The target is a chromo domain-containing protein from the Colletotrichum acutatum species complex, and the stretch used here may be only one domain of it. Chromodomains are best known for recognizing methylated lysines on histone tails. The site combines a greasy patch rich in aromatic residues, a few exposed arginines and a cluster of acidic residues. The binder is a small helical protein that lies across all three. Every structure and every effect on binding described here comes from a prediction model's assessment of the interface, not from an experiment, so whether any of these designs really binds is unknown.

Target sequence: MRHAAASADHQRIDVVQLIGHRVSRRDRSRIELCVLRPNHAKSWQPEREVQINAPDEWLAYTSSIEHRACLGEHQRDKWHILAVHSHWIVLAIKGRRKDRKVMFRVSWEGSPERTSITERSARLRSSAMVAEYWHHWGGRDTALLDADIREA

Starting binder sequence: MKPTKPRSEYTPGELFRALMAADAVIAEMREAVKTEEELAAVEAEIQRRYGGLYEPGELKTAARRTLHRLRR

Computed backbone of the complex, before any changes:
């Protein structure tokens, strides 16, 4: 995300490697990762922070380990938006109607993949992240005047 | 820095790293733009170099944000 991208250089975690994972004590649908530092210190950090600030180490760890398997069965399907990267407008013609949807390209805590979701879906998951995204654009109206428009 | 193959041939991890790297370089290229004349050339180069990694039109939206900054 915008703050996270700027924070990555400013607040980069000095990480040798990741050595463990566990269900977050604060949120059963989230994961904490155990970070090993050059001075041999160990600490548990939210996955979100590790994924943003130490992405290479995060990728190395999660590529070889199904870390989300530690989540309870009902929690594994709960995905949290890591960042909103871009937006566009989709025009759909349904019969004689034109329907406009605002789409986001997003990344997710716990996954290396980006996917496309509607603004409505993103807002239901995190209204704060959607608001921050529009704020960095100077407002939703300004951002949508400039948006790419695609046909469905 | 440049993509070495079509997006469809990337594993999820390879694409993750490629997009992270591309995002960083693109941000630097855009921040260095000083004039509207430079913007057109820089955006063309960004599209040529990185367009295959992104969804269609994804890069153009951010270019318009840079244009607004230059006109202030």
């Amino acid at each position: 995300m915008r703050h996270a991208a700027a924070s990555a250089d400013h607040q980069r975690i000095d990480v040798v490697q990741l050595i463990g994972h566990r269900v977050s004590r604060r949120d059963r649908s989230r994961i904490e990762l155990c970070v090993l530092r050059p001075n041999h210190a160990k600490s548990w950090q939210p996955e979100r922070e590790v994924q943003i600030n130490a992405p290479d180490e995060w990728l190395a760890y999660t590529s070889s380990i199904e870390h989300r398997a530690c989540l309870g069965e009902h929690q594994r399907d709960k995905w949290h938006i890591l960042a909103v990267h871009s937006h566009w407008i989709v025009l759909a013609i349904k019969g004689r109607r034109k329907d406009r949807k605002v789409m986001f390209r997003v990344s997710w805590e716990g996954s290396p993949e980006r996917t496309s979701i509607t603004e409505r879906s993103a807002r239901l998951r995190s209204s704060a992240m959607v608001a921050e995204y529009w704020h960095h654009w100077g407002g939703r109206d300004t951002a949508l005047l400039d948006a790419d428009i695609r046909e469905a | 820095m440049k993509p070495t193959k079509p997006r469809s041939e990337y594993t999820p991890g390879e694409l993750f790293r490629a997009l992270m790297a591309a995002d960083a370089v693109i941000a630097e290229m855009r921040e260095a733009v000083k004039t509207e004349e430079e913007l057109a050339a820089v955006e063309a180069e960004i599209q040529r170099r990185y367009g295959g990694l992104y969804e269609p039109g994804e890069l153009k939206t951010a270019a318009r944000r840079t244009l607004h900054r230059l006109r202030r």

In the starting model, the binder's first helix sets Phe16 against target residues Pro55, Trp58, Leu59 and Pro112. Nearby, binder Arg17 pairs with target Asp56, and binder Asp23 with target Arg114. In a loop, binder Glu55 forms a salt bridge with target Arg105. The third helix brings Glu58 to target Ser86, Thr61 and Arg64 to the region of Trp137, Asp146 and Asp148, and Arg65 to His136 and Trp137. Mutations arrive mostly in groups, so a result belongs to the group unless another mutant separates its members.

The first mutant is Gly57Ile/Arg65Glu/His68Gly, and its predicted grip on the target loosens greatly. In the starting design Arg65 lies against target His136 and Trp137, while Gly57 and His68 make only slight contact. With the mutations, the model no longer settles on a binding pose. One possible reason is the reversed charge at position 65, on a surface that also holds acidic Asp146. The starting design remains the current lead.

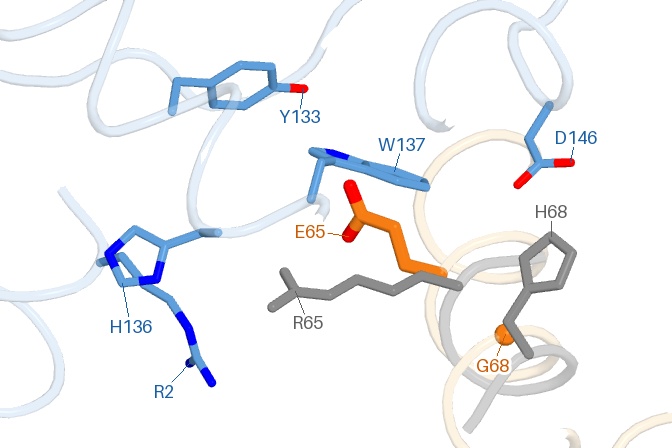
Close-up of Arg65Glu and His68Gly laid onto the earlier pose, with the old side chains in gray, the new ones in orange and target residues including His136, Trp137 and Asp146 in blue. Each close-up shows one of several predicted models, with close polar atoms joined by dashes; the discussion ignores those that don't recur across predictions.

Following Lys2Thr/Arg30Tyr/Lys60Arg, this binder is predicted to bind the target more strongly. Positions 2 and 30 touch nothing steadily before or after. Lys60 has no steady contact either, but Arg60 lies against target Asp148 and forms a salt bridge with it, while Pro12 loses its contact with target Glu113. The new charge pairing probably contributes, though the mutations are not tested apart. All three carry forward in the new current lead.

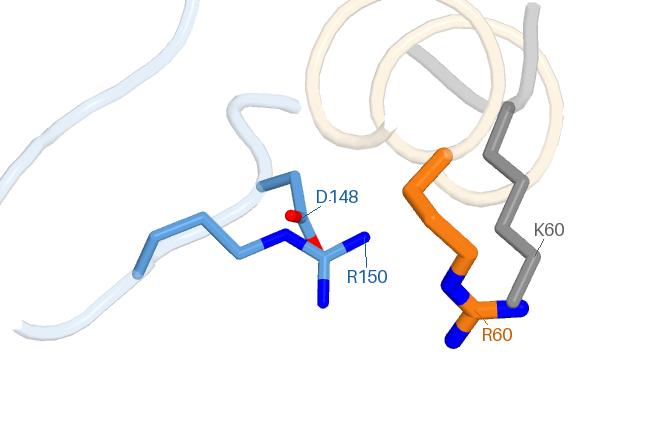
Close-up of Lys60Arg, with target Asp148 and Arg150.

Modeling suggests that, upon Leu19Arg/Tyr54Glu/His68Asn, the binder loses much of its affinity for the target. In the current lead Leu19 rests on target Arg114, Tyr54 only grazes that arginine, and His68 hydrogen-bonds to target Asp146. None of this survives in a dependable pose. Arg19 would put like charge beside Arg114, a plausible source of trouble. The lead is unchanged.

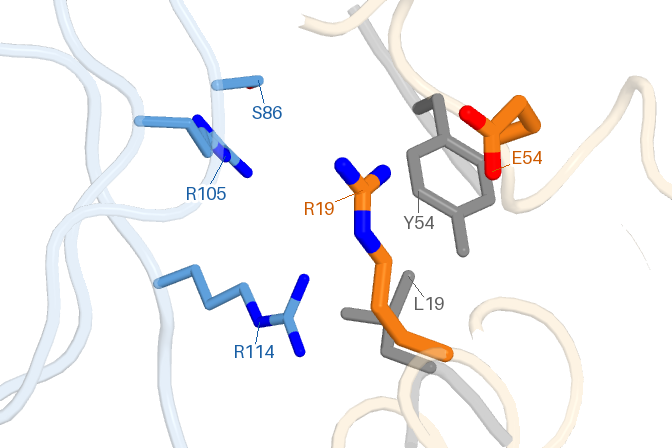
Close-up of Leu19Arg and Tyr54Glu laid onto the earlier pose, with target Ser86, Arg105 and Arg114.

The predicted grip of the Asp23Trp/Gly57Leu/Glu58Ser/Thr61Ile variant on the target loosens greatly. In the lead, Asp23 forms a salt bridge with target Arg114 and Glu58 forms one with target Arg105, while Thr61 hydrogen-bonds to the backbone of target His87 and Asp148. The mutant yields no trustworthy arrangement. Losing two negative charges that face target arginines may well be costly, but the group hides each mutation's share. The lead stands.

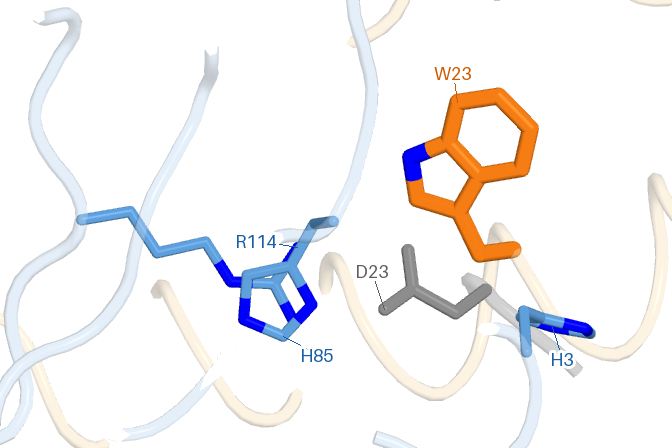
Close-up of Asp23Trp laid onto the earlier pose, with target His3, His85 and Arg114.

Following Phe16Pro/Leu19Val, this binder is predicted to bind the target more weakly, though it keeps a readable pose. Phe16 touches target Pro55, Trp58, Leu59 and Pro112; Pro16 keeps only Leu59 and Pro112, and Val19 merely grazes Arg114. The binder shifts, so Met20 now reaches Trp58 and Leu59 and Thr61 meets Tyr133, but Arg64 leaves Asp146 and Arg65 leaves Trp137. The likely weakness is the loss of a large aromatic side chain from a greasy patch. The lead does not change.

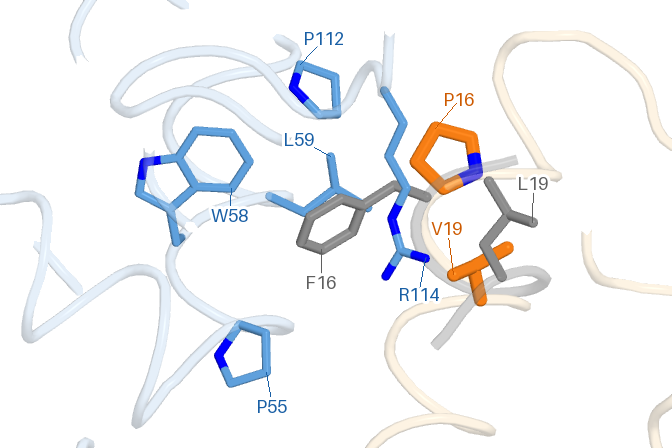
Close-up of Phe16Pro and Leu19Val, with target Pro55, Trp58, Leu59, Pro112 and Arg114.

Modeling suggests that, upon Arg7Ala/Leu19Thr/Thr61Gln/His68Arg, the binder roughly retains its affinity for the target. Ala7 removes a positive charge that sat near target Arg105, and Thr19 makes only slight contact with Arg114. Gln61 still hydrogen-bonds to the backbone of His87, adds a bond to that residue's side chain and touches Trp137, but gives up Asp148. Arg68 forms a salt bridge with Asp146, and Glu58 no longer packs against Arg105. Gains and losses appear to balance. None of these mutations is carried forward.

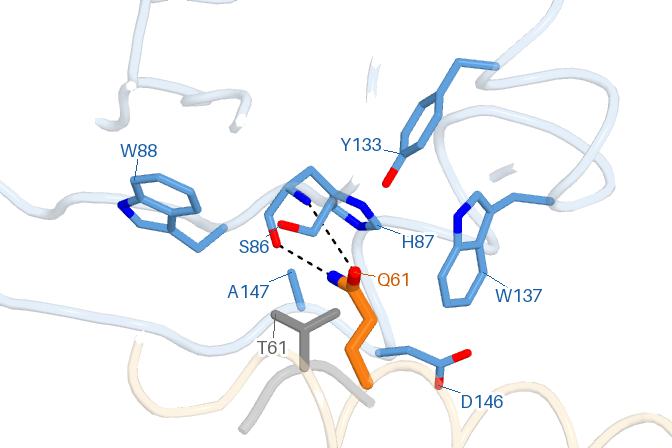
Close-up of Thr61Gln, with target residues including His87, Trp137 and Asp146.

The predicted grip of the Ala24Phe/Arg60Glu variant on the target loosens greatly. Ala24 has no steady contact in the lead, whereas Arg60 forms the salt bridge with target Asp148. Glu60 would face that aspartate with like charge, which probably repels it, and the predicted complex loses its definition. Phe24 could also contribute. The lead keeps Ala24 and Arg60.

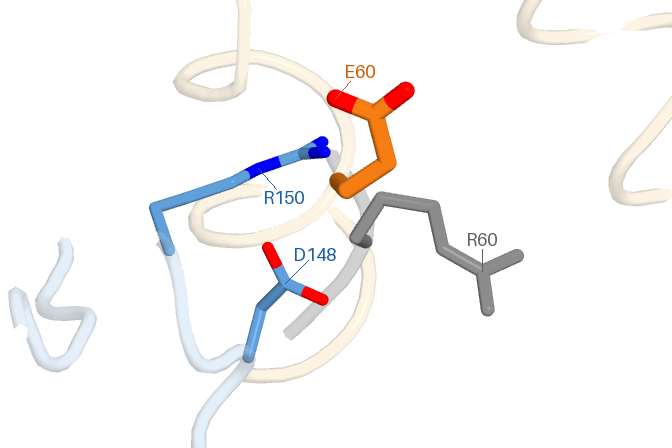
Close-up of Arg60Glu laid onto the earlier pose, with target Asp148 and Arg150.

Following Phe16Leu/Glu55Gln, this binder is predicted to bind the target far more weakly. Phe16 fills the patch formed by target Pro55, Trp58, Leu59 and Pro112, and Glu55 packs on Trp88 and pairs with Arg105. Leu16 is still greasy but not aromatic. Gln55 is neutral and cannot form the salt bridge, which may explain part of the loss. No reliable pose emerges, and the lead remains.

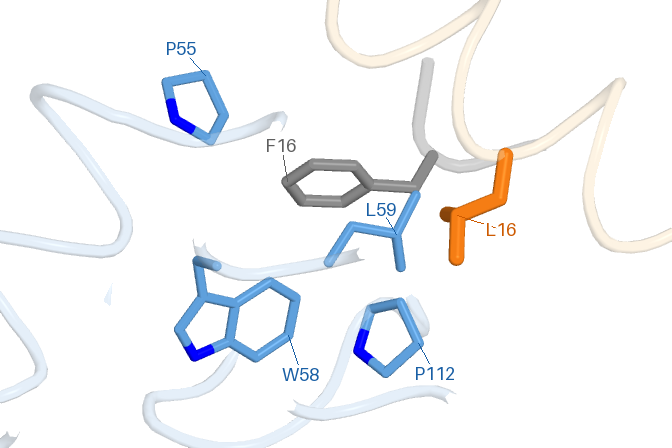
Close-up of Phe16Leu, with target Pro55, Trp58, Leu59 and Pro112.

Modeling suggests that, upon Tyr54Glu/Glu55Arg, the binder loses much of its affinity for the target. Tyr54 makes only passing contact with target Arg114, but Glu55 holds Arg105 through a salt bridge. Arg55 would set positive against positive there, the likelier problem of the two, and the model cannot place the mutant with confidence. The lead is kept.

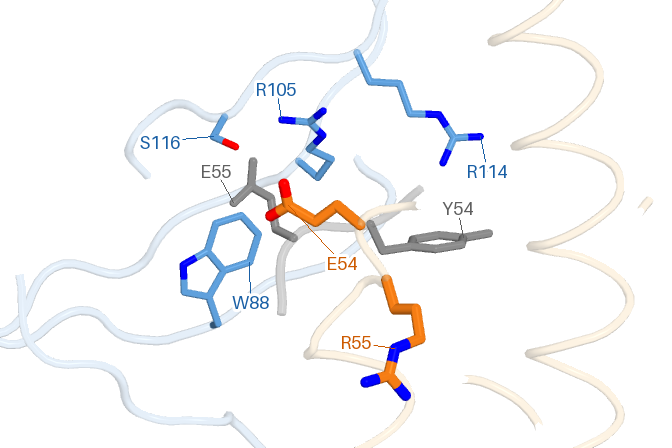
Close-up of Tyr54Glu and Glu55Arg laid onto the earlier pose, with target Trp88, Arg105, Arg114 and Ser116.

The predicted grip of the Arg17His/Tyr54Ser/Arg60Asn variant on the target loosens greatly. Arg17 pairs with target Asp56 and lies on Leu59, while Arg60 pairs with Asp148. Neutral Asn60 cannot form a salt bridge, so weaker attraction to the acidic cluster is a reasonable inference. The interface is no longer resolved, and the three effects cannot be separated. The lead holds.

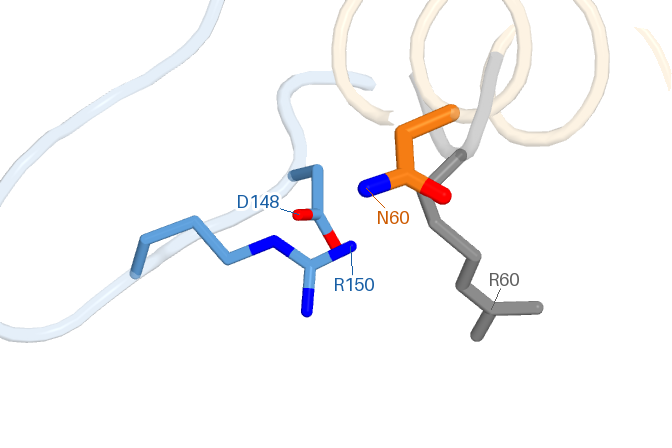
Close-up of Arg60Asn laid onto the earlier pose, with target Asp148 and Arg150.

Following Leu19Ser/Gly57Pro/Arg60Lys/Thr61Gln, this binder is predicted to bind the target far more weakly. Lys60 keeps the positive charge opposite target Asp148, and Gln61 already appeared in a mutant that held its own. Leu19 touches Arg114, while Gly57 only brushes Asp148 and Arg150. With no settled pose to inspect, the contacts do not say which mutation does the damage. The lead is untouched.

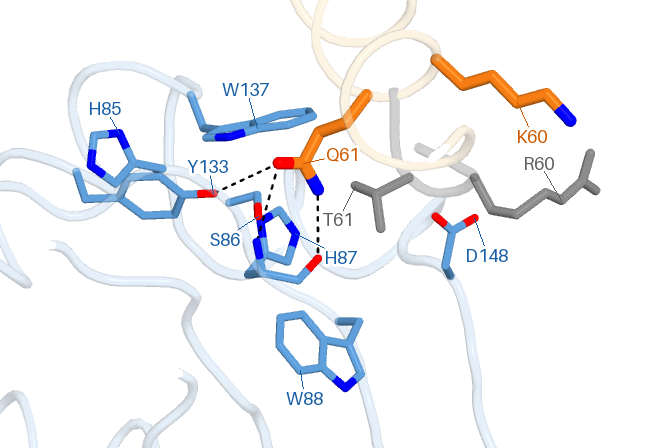
Close-up of Thr61Gln and Arg60Lys, with target residues including His87, Trp137 and Asp148.

Modeling suggests that, upon Phe16Val/Arg60Ile/Arg64Gly, the binder loses much of its affinity for the target. Phe16 covers the greasy patch, Arg60 pairs with target Asp148, and Arg64 packs on Asp146 while hydrogen-bonding to the backbone of Leu145 and Asp146. The replacements are all smaller, and both arginine charges vanish beside acidic residues, which probably hurts. The predicted pose falls apart, and the lead remains in place.

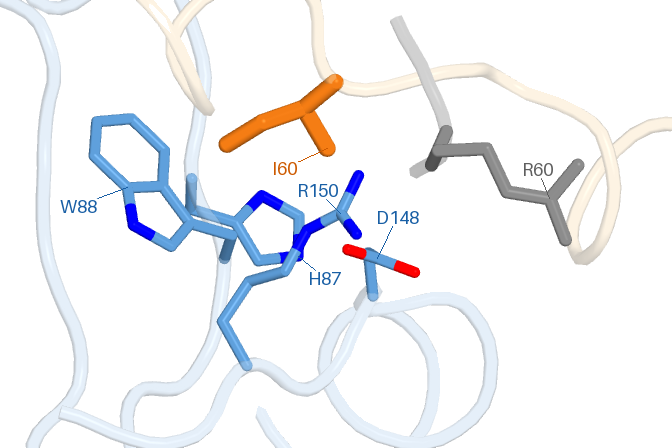
Close-up of Arg60Ile laid onto the earlier pose, with target His87, Trp88, Asp148 and Arg150.

The predicted grip of the Arg7Met/Phe16Arg/Arg17Lys/Tyr54His variant on the target loosens greatly. Lys17 preserves the charge that faces target Asp56, but Arg16 would push a charged side chain into the patch where Phe16 meets Pro55, Trp58, Leu59 and Pro112. That mismatch is a plausible main cause, though not an isolated one. The model finds no convincing pose, and the lead carries on.

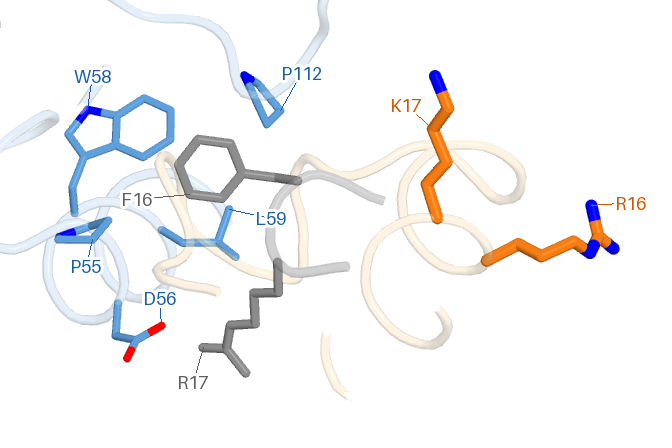
Close-up of Phe16Arg and Arg17Lys laid onto the earlier pose, with target Pro55, Asp56, Trp58, Leu59 and Pro112.

Following Met20Ala/Glu31Lys/Gly52Leu/Thr61Leu, this binder is predicted to bind the target more strongly. Ala20 still touches target Pro55, and positions 31 and 52 make no steady contact. The pose shifts: Leu61 gives up Thr61's hydrogen bonds and instead packs against Tyr133, His136 and Trp137, where a greasy side chain plausibly suits the aromatic surface. Arg60 gains a salt bridge with Asp146, Arg64 hydrogen-bonds to the backbone of Trp137, and Pro12 regains Glu113. In exchange, Glu58 leaves Arg105, Arg64 leaves Asp146 and Arg65 leaves Trp137. All four mutations enter the new current lead.

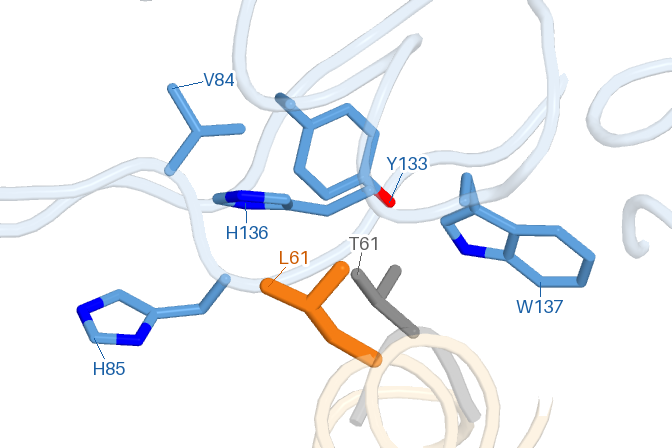
Close-up of Thr61Leu, the old binder laid onto the new pose, with target Val84, His85, Tyr133, His136 and Trp137.

Modeling suggests that, upon Leu61Thr/Arg64Lys, the binder loses affinity for the target. Thr61 touches target Ser86, Tyr133 and Trp137 but no longer His136. Lys64 still packs on Trp137 without the hydrogen bond to its backbone, and Arg60 loses both Trp137 and its salt bridge with Asp146. Smaller, more polar Thr61 probably covers the aromatic surface less well. The lead retains Leu61 and Arg64.

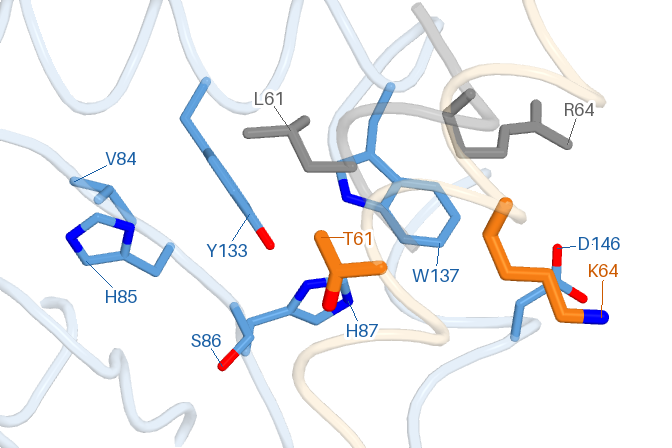
Close-up of Leu61Thr and Arg64Lys, with target residues including Ser86, Tyr133, Trp137 and Asp146.

The predicted grip of the Arg17Gln/Leu61Tyr variant on the target tightens. Gln17 replaces the salt bridge to target Asp56 with a hydrogen bond and still lies on Leu59. Tyr61 keeps Tyr133, His136 and Trp137, adds His85, and hydrogen-bonds to His136. Glu58 also reaches His85, and His68 packs on His135 and His136. An aromatic ring with a polar hydroxyl seems well matched to this surface. Both mutations carry forward in the new current lead.

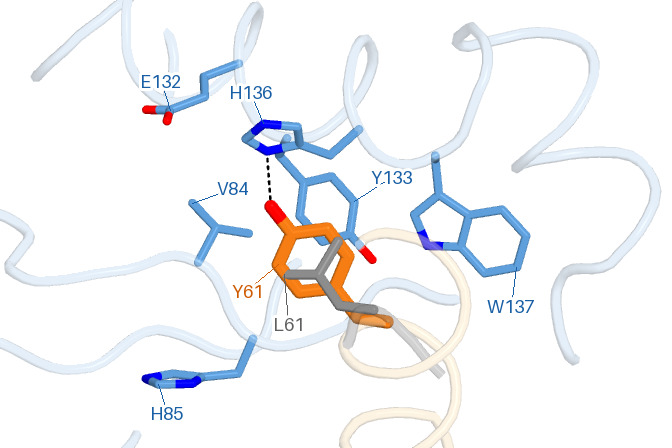
Close-up of Leu61Tyr, with target residues including His85, Tyr133, His136 and Trp137.

Following Val25Leu/Glu28Asp/Gly57Arg, this binder is predicted to bind the target more weakly. Positions 25 and 28 have no steady contact before or after. Gly57 only skims target His85 and Ser86, yet Arg57 forms a salt bridge with Asp146, hydrogen-bonds to its backbone and packs on Asp148. The contacts therefore do not explain the loss; added contacts are not always a gain. The lead keeps Gly57.

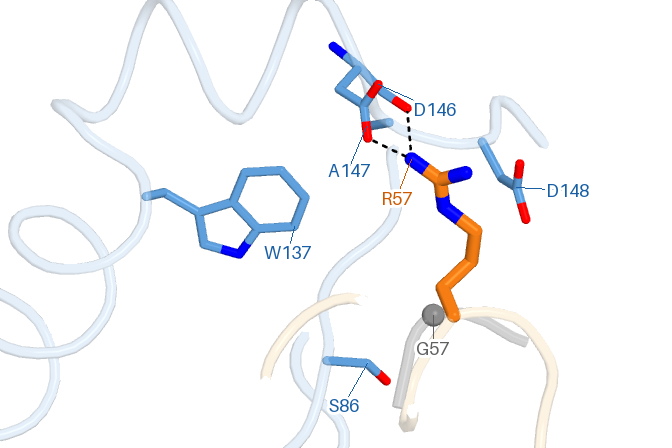
Close-up of Gly57Arg, with target Ser86, Trp137, Asp146, Ala147 and Asp148.

Modeling suggests that, upon Pro12Phe/Glu55Ile/Glu58Ala, the binder loses much of its affinity for the target. In the lead, Glu55 pairs with target Arg105, Glu58 pairs with Arg114 and packs on His85, and Pro12 sits on Glu113. Ile55 and Ala58 remove both negative charges facing those arginines, a likely reason the complex is no longer confidently placed. The lead stays as it is.

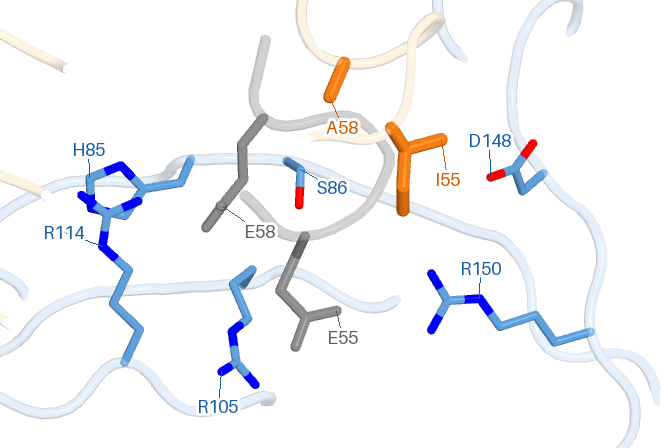
Close-up of Glu58Ala and Glu55Ile laid onto the earlier pose, with target residues including His85, Arg105 and Arg114.

The predicted grip of the Gln17Arg/Ala20Met/Arg60Lys variant on the target loosens greatly. Yet Arg17 recovers its salt bridge with target Asp56, Met20 still touches Pro55, and Lys60 keeps Trp137 while pairing with Asp148 instead of Asp146. Phe16 does lose Gln51. These modest changes do not account for so large a drop, especially as Arg17 and Met20 both featured in earlier leads. The lead is retained.

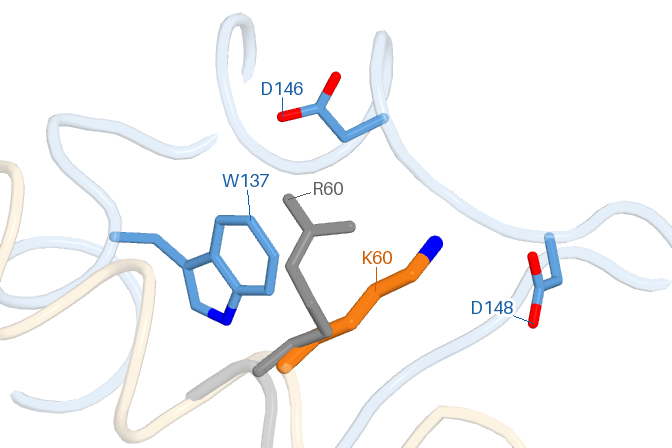
Close-up of Arg60Lys, with target Trp137, Asp146 and Asp148.

The best design overall is therefore the lead formed by Arg17Gln/Leu61Tyr, which also carries the mutations gathered before it. It is predicted to bind far more strongly than the starting design, with a confidently modeled interface.

Final binder sequence: MTPTKPRSEYTPGELFQALAAADAVIAEMYKAVKTEEELAAVEAEIQRRYGLLYEPGELRYAARRTLHRLRR

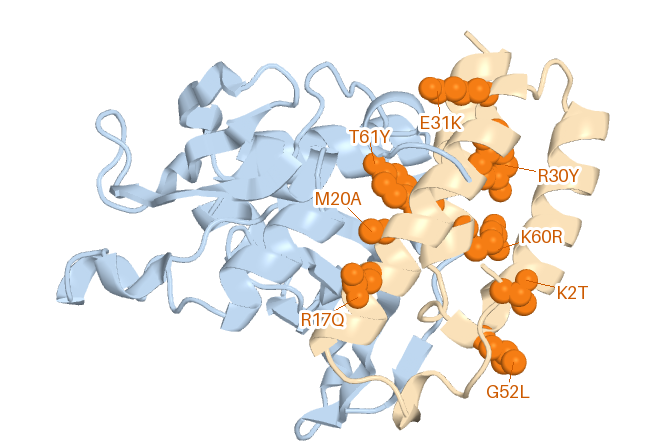
The whole final complex, with the target in pale blue, the binder in pale orange and the side chains that differ from the start shown as orange spheres.

For this target, the predictions favor a large aromatic side chain at position 16, against target Pro55, Trp58, Leu59 and Pro112. Proline, leucine, valine and arginine there all appear in weaker mutants, though always with other mutations. Position 61 is the other greasy anchor. Leucine and then tyrosine accompany gains beside Tyr133, His136 and Trp137, glutamine holds even in one group, and a return to threonine accompanies a loss.

Charge matters around that core. The predictions favor acidic residues at 23, 55 and 58, facing target Arg105 and Arg114, and every mutant that neutralizes or reverses one of them fares far worse. Arginine suits position 60, near Asp146 and Asp148. Acidic, neutral and greasy replacements all sit in failing groups, and so does lysine, even though it keeps the charge. Arginine at 64 also looks worth keeping. Position 17 is subtler: glutamine belongs to the best design, but arginine served earlier leads.

Some positions call for caution. Gly57 is best left alone, since isoleucine, leucine, proline and arginine all accompany losses, and changes at Tyr54 do too, despite its slight contact. Position 19 tolerates threonine in one group, but arginine and serine appear in failures. Because no mutation was tested alone, these are preferences to test, not rules. The safest reading is to keep the aromatic anchors, match charge with opposite charge, and avoid judging a mutation by its new contacts alone.